# Editing a nanobody against a glycerophosphodiester phosphodiesterase

Let's begin with the surface our nanobody covered: a helix, the neighbouring strands and their connecting loops, where hydrophobic side chains lay among charged ones. It belonged to a glycerophosphodiester phosphodiesterase family protein from Eubacteriales.

Target sequence: MKVFAHRGFSYKYPENTLLAFKEALKLDIYGIELDVHKSKDGKLVVIHDEDIKRTFKGNGKVKDYTFEELRNFKCNKEEFENNEDCKIPLLEEVFNLIKDKDIVLNIEIKNDVIDYENIEKDVLDLIKEYNLERKILISSFNHKALEKVKI

Starting nanobody: QVQLVESGGGSVQAGGSLRLSCAASGYTFSDLNVGWFRQAPGKEREGVAALIAIYDFTYYADSVKGRFTVSLDNAKNTVYLQMNSLKPEDTALYYCAATSLERLLNFLPEFYDYWGQGTQVTVSA

Predicted complex (target, then binder):
Amino acid sequence: MKVFAHRGFSYKYPENTLLAFKEALKLDIYGIELDVHKSKDGKLVVIHDEDIKRTFKGNGKVKDYTFEELRNFKCNKEEFENNEDCKIPLLEEVFNLIKDKDIVLNIEIKNDVIDYENIEKDVLDLIKEYNLERKILISSFNHKALEKVKI
Amino acid sequence: QVQLVESGGGSVQAGGSLRLSCAASGYTFSDLNVGWFRQAPGKEREGVAALIAIYDFTYYADSVKGRFTVSLDNAKNTVYLQMNSLKPEDTALYYCAATSLERLLNFLPEFYDYWGQGTQVTVSA
């Protein structure tokens, strides 16, 4: 059985943060799962919900903020709110964290509620830039892109 | 049920070319992610090339970049692996493999659902 840390070590640490991923890497696990959205300025960001409210102090959609603005929101877990590794990460920051580790990264692209232009290609291009093709599994796509051939 | 059948293997001298074909029945390749894998005797199966058909996006192992090209012929429902500038190190049993579009691209064979029986490629010095 292959064990993935869902949104990192999210039982103990803030989900989908660098801290949760760093702590997951200390475990005897096969991989890490994370979720990707796209910011207003086109950055690939790691967070589960379309809205920041559940996991960060603030309101509104990820797509309506620049990455610089997103980075300023503090996480909702008080003991970690001042931790620099508990801010909304770039996907690229996670790639830098895992590139020298023997780990598989499962990327869920959250393009089924909000239709982010080119997010799938942007993720694939970043994987190619980092030479991570052998370490990455991508799950969940915008079904509209898959369905247009079948209509 | 999906069946994949490879063909086009054979013997060639170093520097030569071969084109492998993978024909599918039961599914269309435009609905699948496709990988080419190879296994030399006594070695583990390794990824060679992969195609995400819906995005026309390809990945290649470093050892074959610039020499191998993967392509899809939708009319024939056939994926090709064009192998140029072949080396003795390319000698292996070559497999075509596929998985659903919901599970995209990697060179990890355990994530591919459908496999052919393989076709032998032998490159002599």

Every structure and binding outcome here was predicted by computer, and none was measured. Numbering runs sequentially along each chain, without an antibody scheme.

At the outset, the binder's CDR2 lay against target Leu124 and Lys128, while CDR3 reached across target Ile138, Leu137 and Tyr30. Each trial edited the parent sequence, meaning the best binder up to that point.

## Asp31 to Ser, Asn106 to Leu

With Asp31 to Ser and Asn106 to Leu, predicted binding was greatly enhanced. Position 31, in CDR1, made no lasting contact either way. In CDR3, Asn106 had only grazed the target, whereas leucine settled against target Glu133. The pose shifted, and binder Tyr59 and Phe107 gained hydrogen bonds to that glutamate. Leucine plausibly suited the hydrophobic surroundings, though neither edit was tested alone. Both entered the parent sequence.

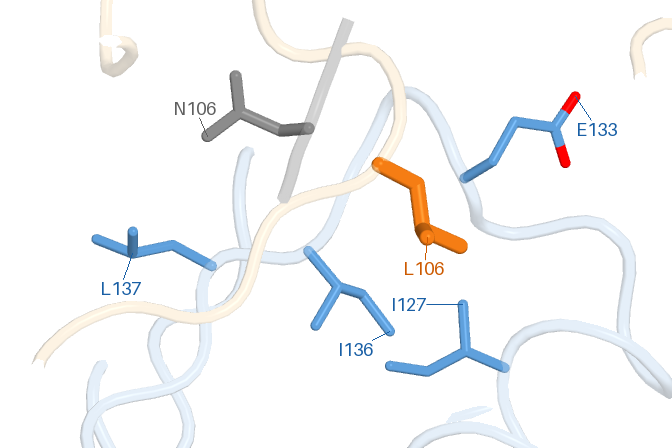
Asn106 to Leu, with the old side chain gray, the new one orange, and target Ile127, Glu133, Ile136 and Leu137 blue. Throughout, dashed lines are the polar contacts of just the one model drawn; the description keeps to bonds found in a majority of the models.

## Thr58 to Tyr, Ser100 to Asp

Next came Thr58 to Tyr and Ser100 to Asp, probably far looser than the parent sequence. Tyr58 made a backbone hydrogen bond to target Lys128, and position 100 stayed out of contact. But the pose moved, parting binder Phe57 from Lys128 and breaking the bond from binder Tyr59 to target Glu133. Those losses may have outweighed the gain. The pair was dropped.

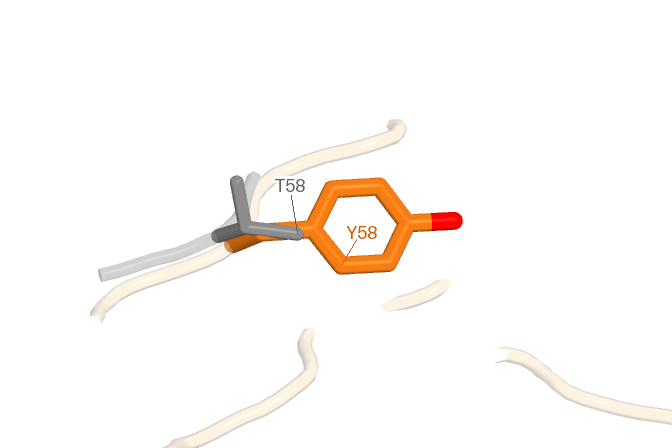
Thr58 to Tyr, with no target residue near enough to be drawn.

## Tyr59 to Phe, Phe111 to Trp

Tyr59 to Phe with Phe111 to Trp produced tighter predicted binding. Phe59 gave up the hydrogen bond to target Glu133 but still leaned on it and on Lys128. Trp111 kept the contacts with target Lys2, Tyr30 and Leu137, reached Phe4, and hydrogen-bonded to Tyr30. A broader ring with its own hydrogen-bond donor seemed to suit this partly aromatic patch. Both edits were carried forward.

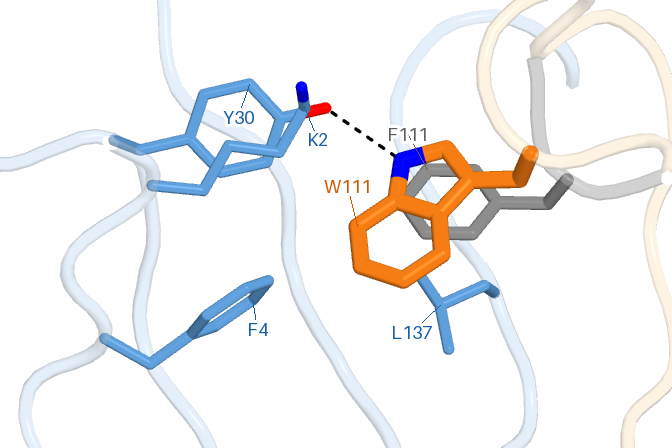
Phe111 to Trp beside target Lys2, Phe4, Tyr30 and Leu137.

## Thr58 to Gly, Phe59 to Asp

The binder was then changed by Thr58 to Gly and Phe59 to Asp, and severe impairment followed in the prediction. No reliable pose emerged, so I can only infer why. Aspartate would have replaced a ring with a negative charge beside target Glu133, and glycine might have loosened the backbone. The parent sequence stood.

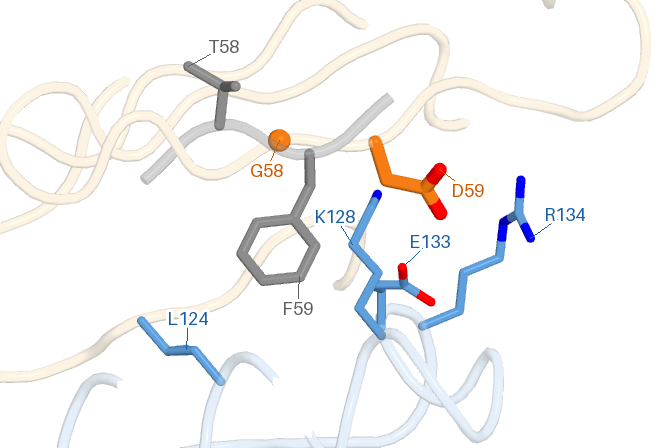
Phe59 to Asp and Thr58 to Gly, with target Leu124, Lys128, Glu133 and Arg134.

## Ile54 to Thr, Leu108 to Ile

Ile54 to Thr with Leu108 to Ile was expected to weaken binding greatly. Neither residue at 54 held a contact. Ile108 stayed against target Val104, Arg134 and Ile136, but traded Leu137 for Lys135. Branching nearer the backbone may have fitted poorly, although that small change hardly explained so large a drop. Neither edit was kept.

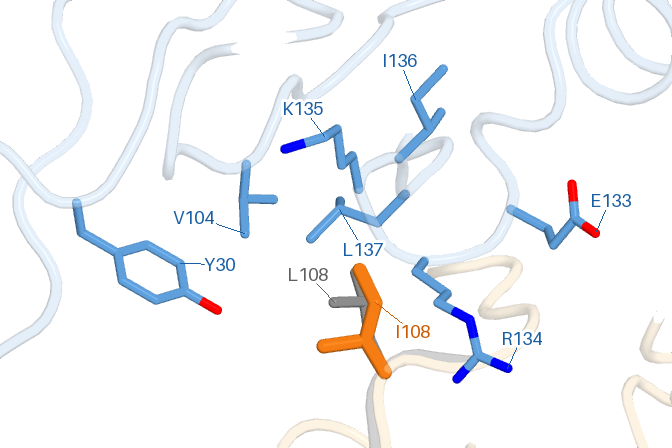
Leu108 to Ile among target Val104, Arg134, Lys135, Ile136 and Leu137.

## Ile54 to Gly, Trp111 to Phe

In the presence of Ile54 to Gly and Trp111 to Phe, modelled binding appeared diminished. Position 54 again had no stable partner. Phe111 touched the same target residues as tryptophan, but could not hydrogen-bond to Tyr30. That suggested the bond mattered, though the glycine could have contributed. We kept the parent sequence.

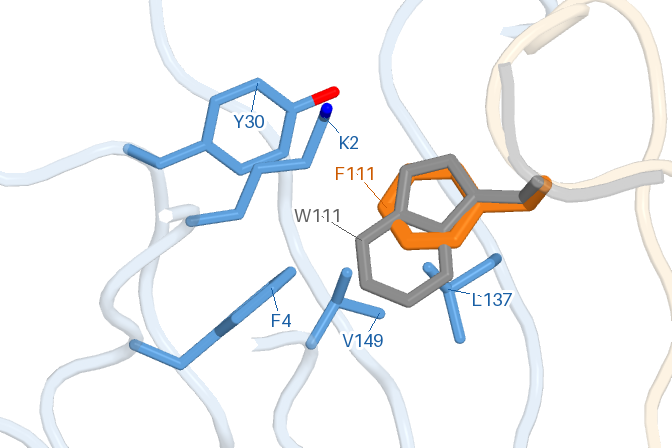
Trp111 to Phe near target Lys2, Phe4, Tyr30 and Leu137.

## Arg103 to Ile, Trp111 to Phe

Now take Arg103 to Ile with Trp111 to Phe: probably much looser than the parent sequence. Arg103 had brushed target Ile138, and isoleucine rested on Leu137 instead. Phe111 lost both target Phe4 and the bond to Tyr30. The added hydrophobic contact apparently offered no rescue, and the pair was discarded.

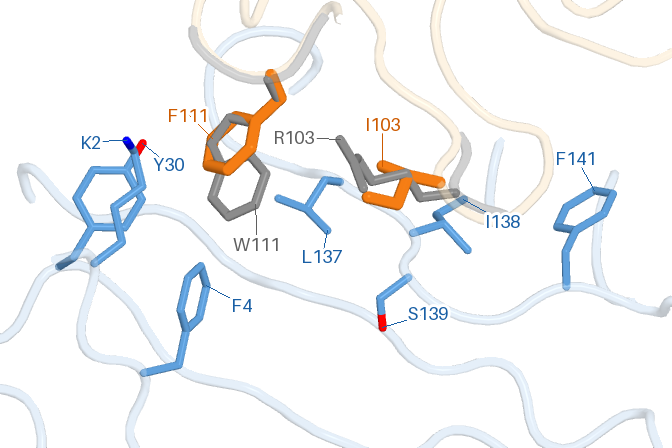
Arg103 to Ile and Trp111 to Phe, with target Phe4, Tyr30, Leu137 and Ile138.

## Phe57 to Asp, Leu101 to Trp

Compared with the parent sequence, Phe57 to Asp and Leu101 to Trp gave far weaker computed binding. Asp57 formed salt bridges with target Lys121 and Lys128, but left Leu124 and sat near the like-charged Asp125. Trp101 met target Leu146, where leucine had skimmed Phe141. Salt bridges on an exposed helix may have been poor payment for lost hydrophobic cover. Both edits were set aside.

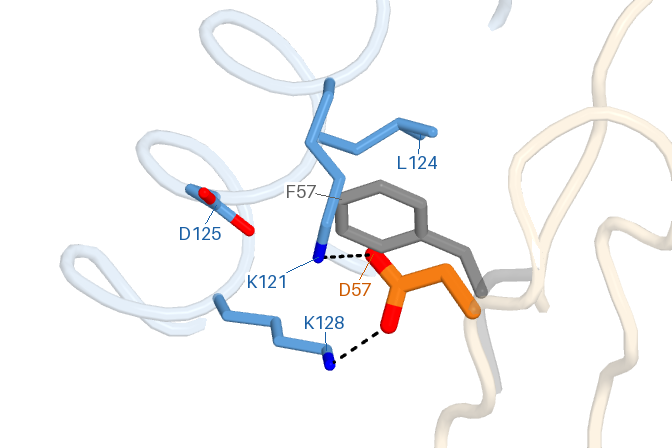
Phe57 to Asp facing target Lys121, Leu124, Asp125 and Lys128.

## Phe59 to Leu, Leu101 to Ile

We moved to Phe59 to Leu and Leu101 to Ile, with no net effect on predicted binding. Leu59 retained the contacts with target Lys128 and Glu133, so an aromatic ring seemed dispensable there. Ile101 nestled against target Phe141 and Leu146 without evident benefit, unless the edits cancelled. The parent sequence was unchanged.

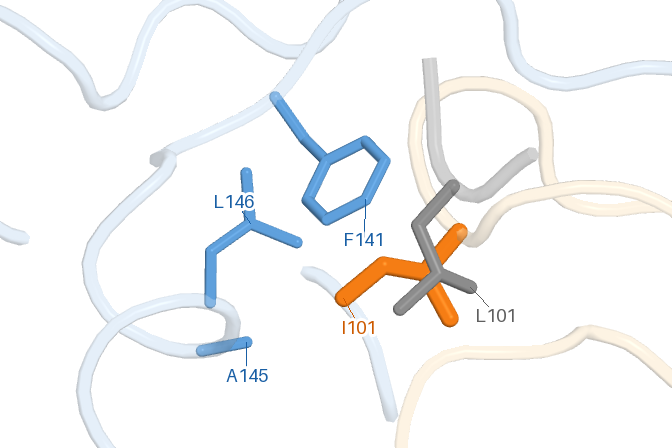
Leu101 to Ile beside target Phe141, Ala145 and Leu146.

## Tyr55 to Ile, Glu110 to Trp

The forecast for Tyr55 to Ile with Glu110 to Trp was a sharp weakening of binding. Position 55 moved from target Glu120 to Leu146. Trp110 still touched target Lys2, but lacked glutamate's hydrogen bond to Tyr30 and its complementary charge. Either the lost helix contact or the bulky newcomer might have been responsible. Neither went forward.

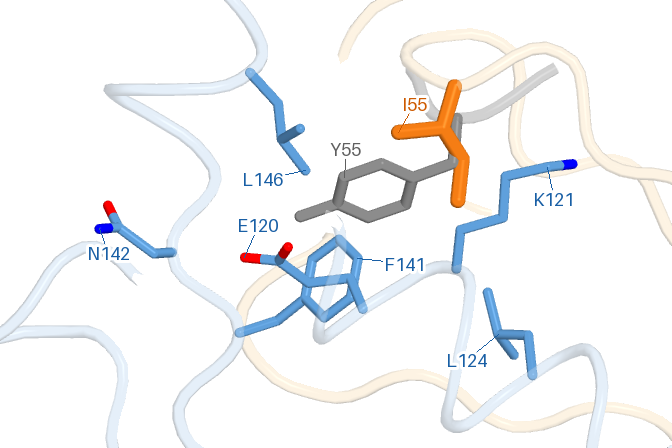
Tyr55 to Ile, with target Glu120, Leu124, Phe141 and Leu146.

## Leu104 to Ile, Glu110 to Asp

With Leu104 to Ile and Glu110 to Asp, predicted binding appeared unaffected. Ile104 preserved the backbone hydrogen bond to target Ile138 and added contact with Phe141. The shorter Asp110 let go of target Lys2 and Tyr30, while binder Phe59 and Leu106 picked up target Ile127. Glu110's contacts therefore seemed expendable, or were compensated. The parent sequence remained.

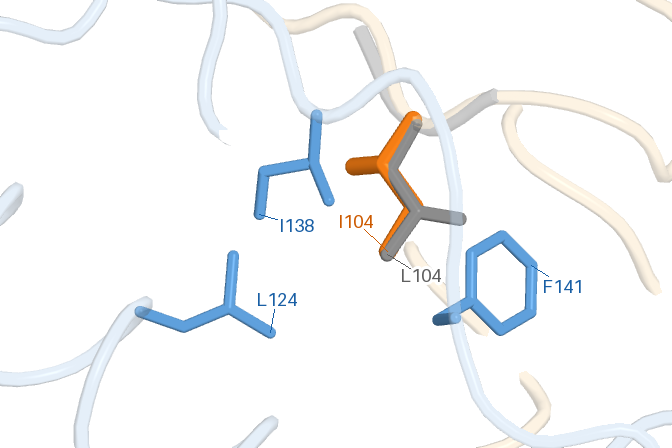
Leu104 to Ile near target Leu124, Ile138 and Phe141.

## Leu101 to Gly, Leu105 to Pro

Then came Leu101 to Gly and Leu105 to Pro, probably tighter than the parent sequence. Gly101 only brushed target Leu146, and Pro105 touched Leu137 more lightly than leucine had. The gains lay elsewhere: binder Ile54 met target Ala145 and Val149, and binder Phe59 met target Ile127, although binder Ile52 left target Leu124. Glycine permits unusual backbone angles and proline restricts them, so together they may have reshaped CDR3 and reseated the binder. Both joined the parent sequence.

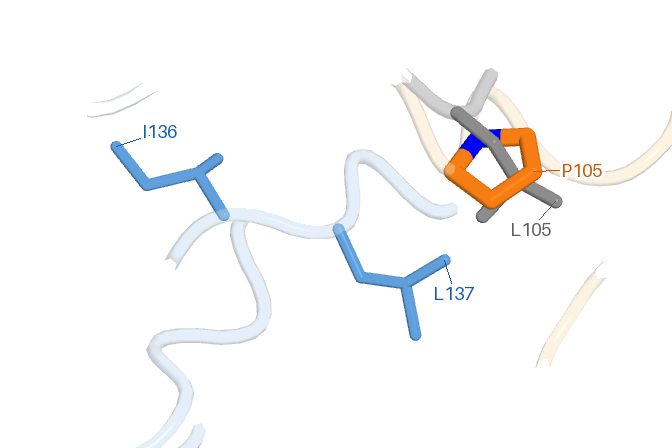
Leu105 to Pro beside target Ile136 and Leu137.

## Gly101 to Asp, Phe107 to Trp

Gly101 to Asp with Phe107 to Trp produced much looser modelled binding. Asp101 found no steady partner, and Trp107 merely reproduced phenylalanine's contacts with target Glu133 and Arg134. Binder Ile54 lost target Val149, while binder Tyr55 and Leu104 gained target Phe141. A charge near this hydrophobic patch may have been costly, but the contacts left the cause unclear. The edits were dropped.

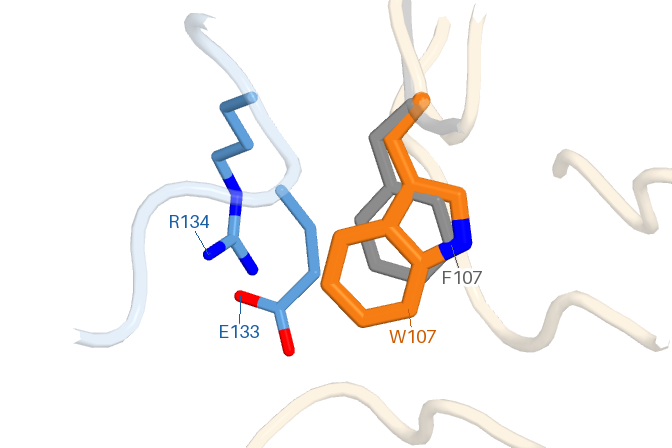
Phe107 to Trp against target Glu133 and Arg134.

## Ile54 to Lys, Leu106 to Glu

The binder received Ile54 to Lys and Leu106 to Glu, and predicted binding was heavily impaired. No dependable pose was found. Ile54 had covered target Ala145 and Val149, and Leu106 had lain against Ile127, Glu133 and Ile136. Charges presumably suited those largely hydrophobic spots badly, especially a glutamate facing another. The parent sequence stayed.

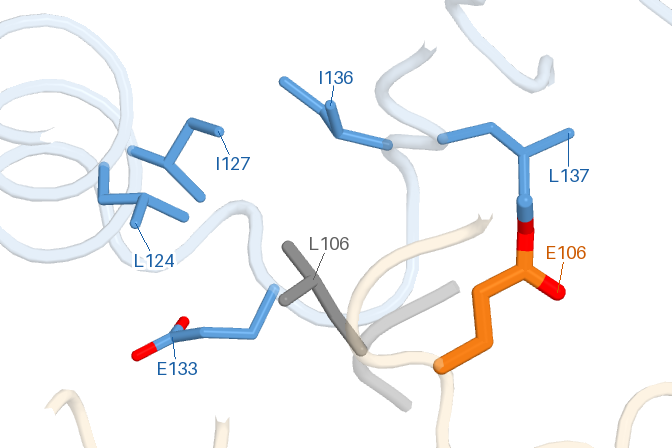
Leu106 to Glu among target Leu124, Ile127, Glu133, Ile136 and Leu137.

## Ile54 to Lys, Leu108 to Asn

Ile54 to Lys with Leu108 to Asn was predicted to weaken binding greatly. Lys54 lost hold of target Ala145 and Val149. Asn108 hydrogen-bonded to the backbone of target Ile136, but surrendered leucine's broad packing, including Val104 and Leu137. A polar bond apparently could not repay that much lost hydrophobic contact. Neither edit was adopted.

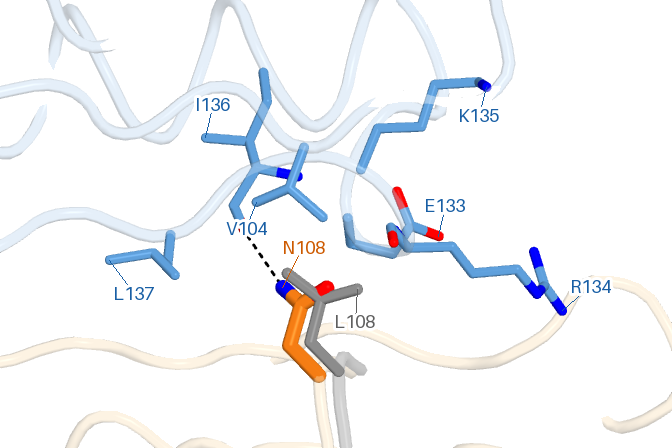
Leu108 to Asn, with target Val104, Arg134, Lys135, Ile136 and Leu137.

## What this target asked of a binder

The best design carried Ser31, Phe59, Gly101, Pro105, Leu106 and Trp111, and was predicted to bind far better than the start.

Final nanobody: QVQLVESGGGSVQAGGSLRLSCAASGYTFSSLNVGWFRQAPGKEREGVAALIAIYDFTFYADSVKGRFTVSLDNAKNTVYLQMNSLKPEDTALYYCAATSGERLPLFLPEWYDYWGQGTQVTVSA

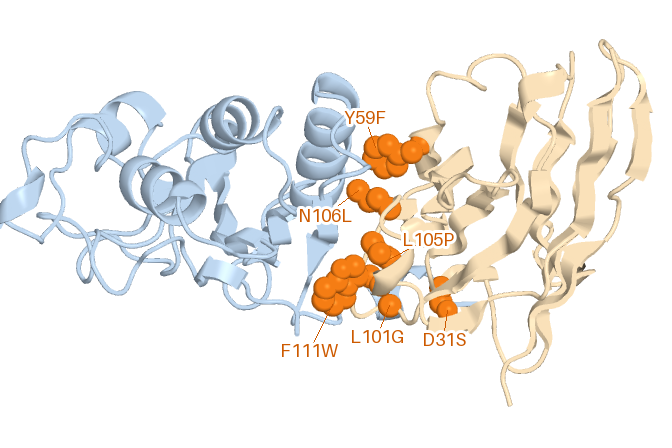
The whole final complex, with the target pale blue, the binder pale orange, and side chains that differ from the start as orange spheres.

So what should you take away? Since edits came in pairs, individual preferences remained inferences. In CDR2, the predictions favored hydrophobic cover: Ile54 on target Ala145 and Val149, Tyr55 and Phe57 over target Leu124, and phenylalanine or leucine at 59 against target Lys128 and Glu133.

In CDR3, they favored leucines at 106 and 108 around target Ile136, and Trp111 hydrogen-bonded to target Tyr30. Binder Glu102, Leu104 and Phe107 made backbone hydrogen bonds to target Ser140, Ile138 and Glu133, respectively, with the Gly101 and Pro105 pair perhaps shaping the loop.

The predictions argued against charged or polar replacements at binder positions 54, 57, 59, 106 and 108, even where a salt bridge or hydrogen bond appeared. Extra bulk was no guarantee either, as pairs with tryptophan at 101, 107 or 110 all fared poorly. Above all, they favored well-fitted hydrophobic side chains alongside backbone pairing.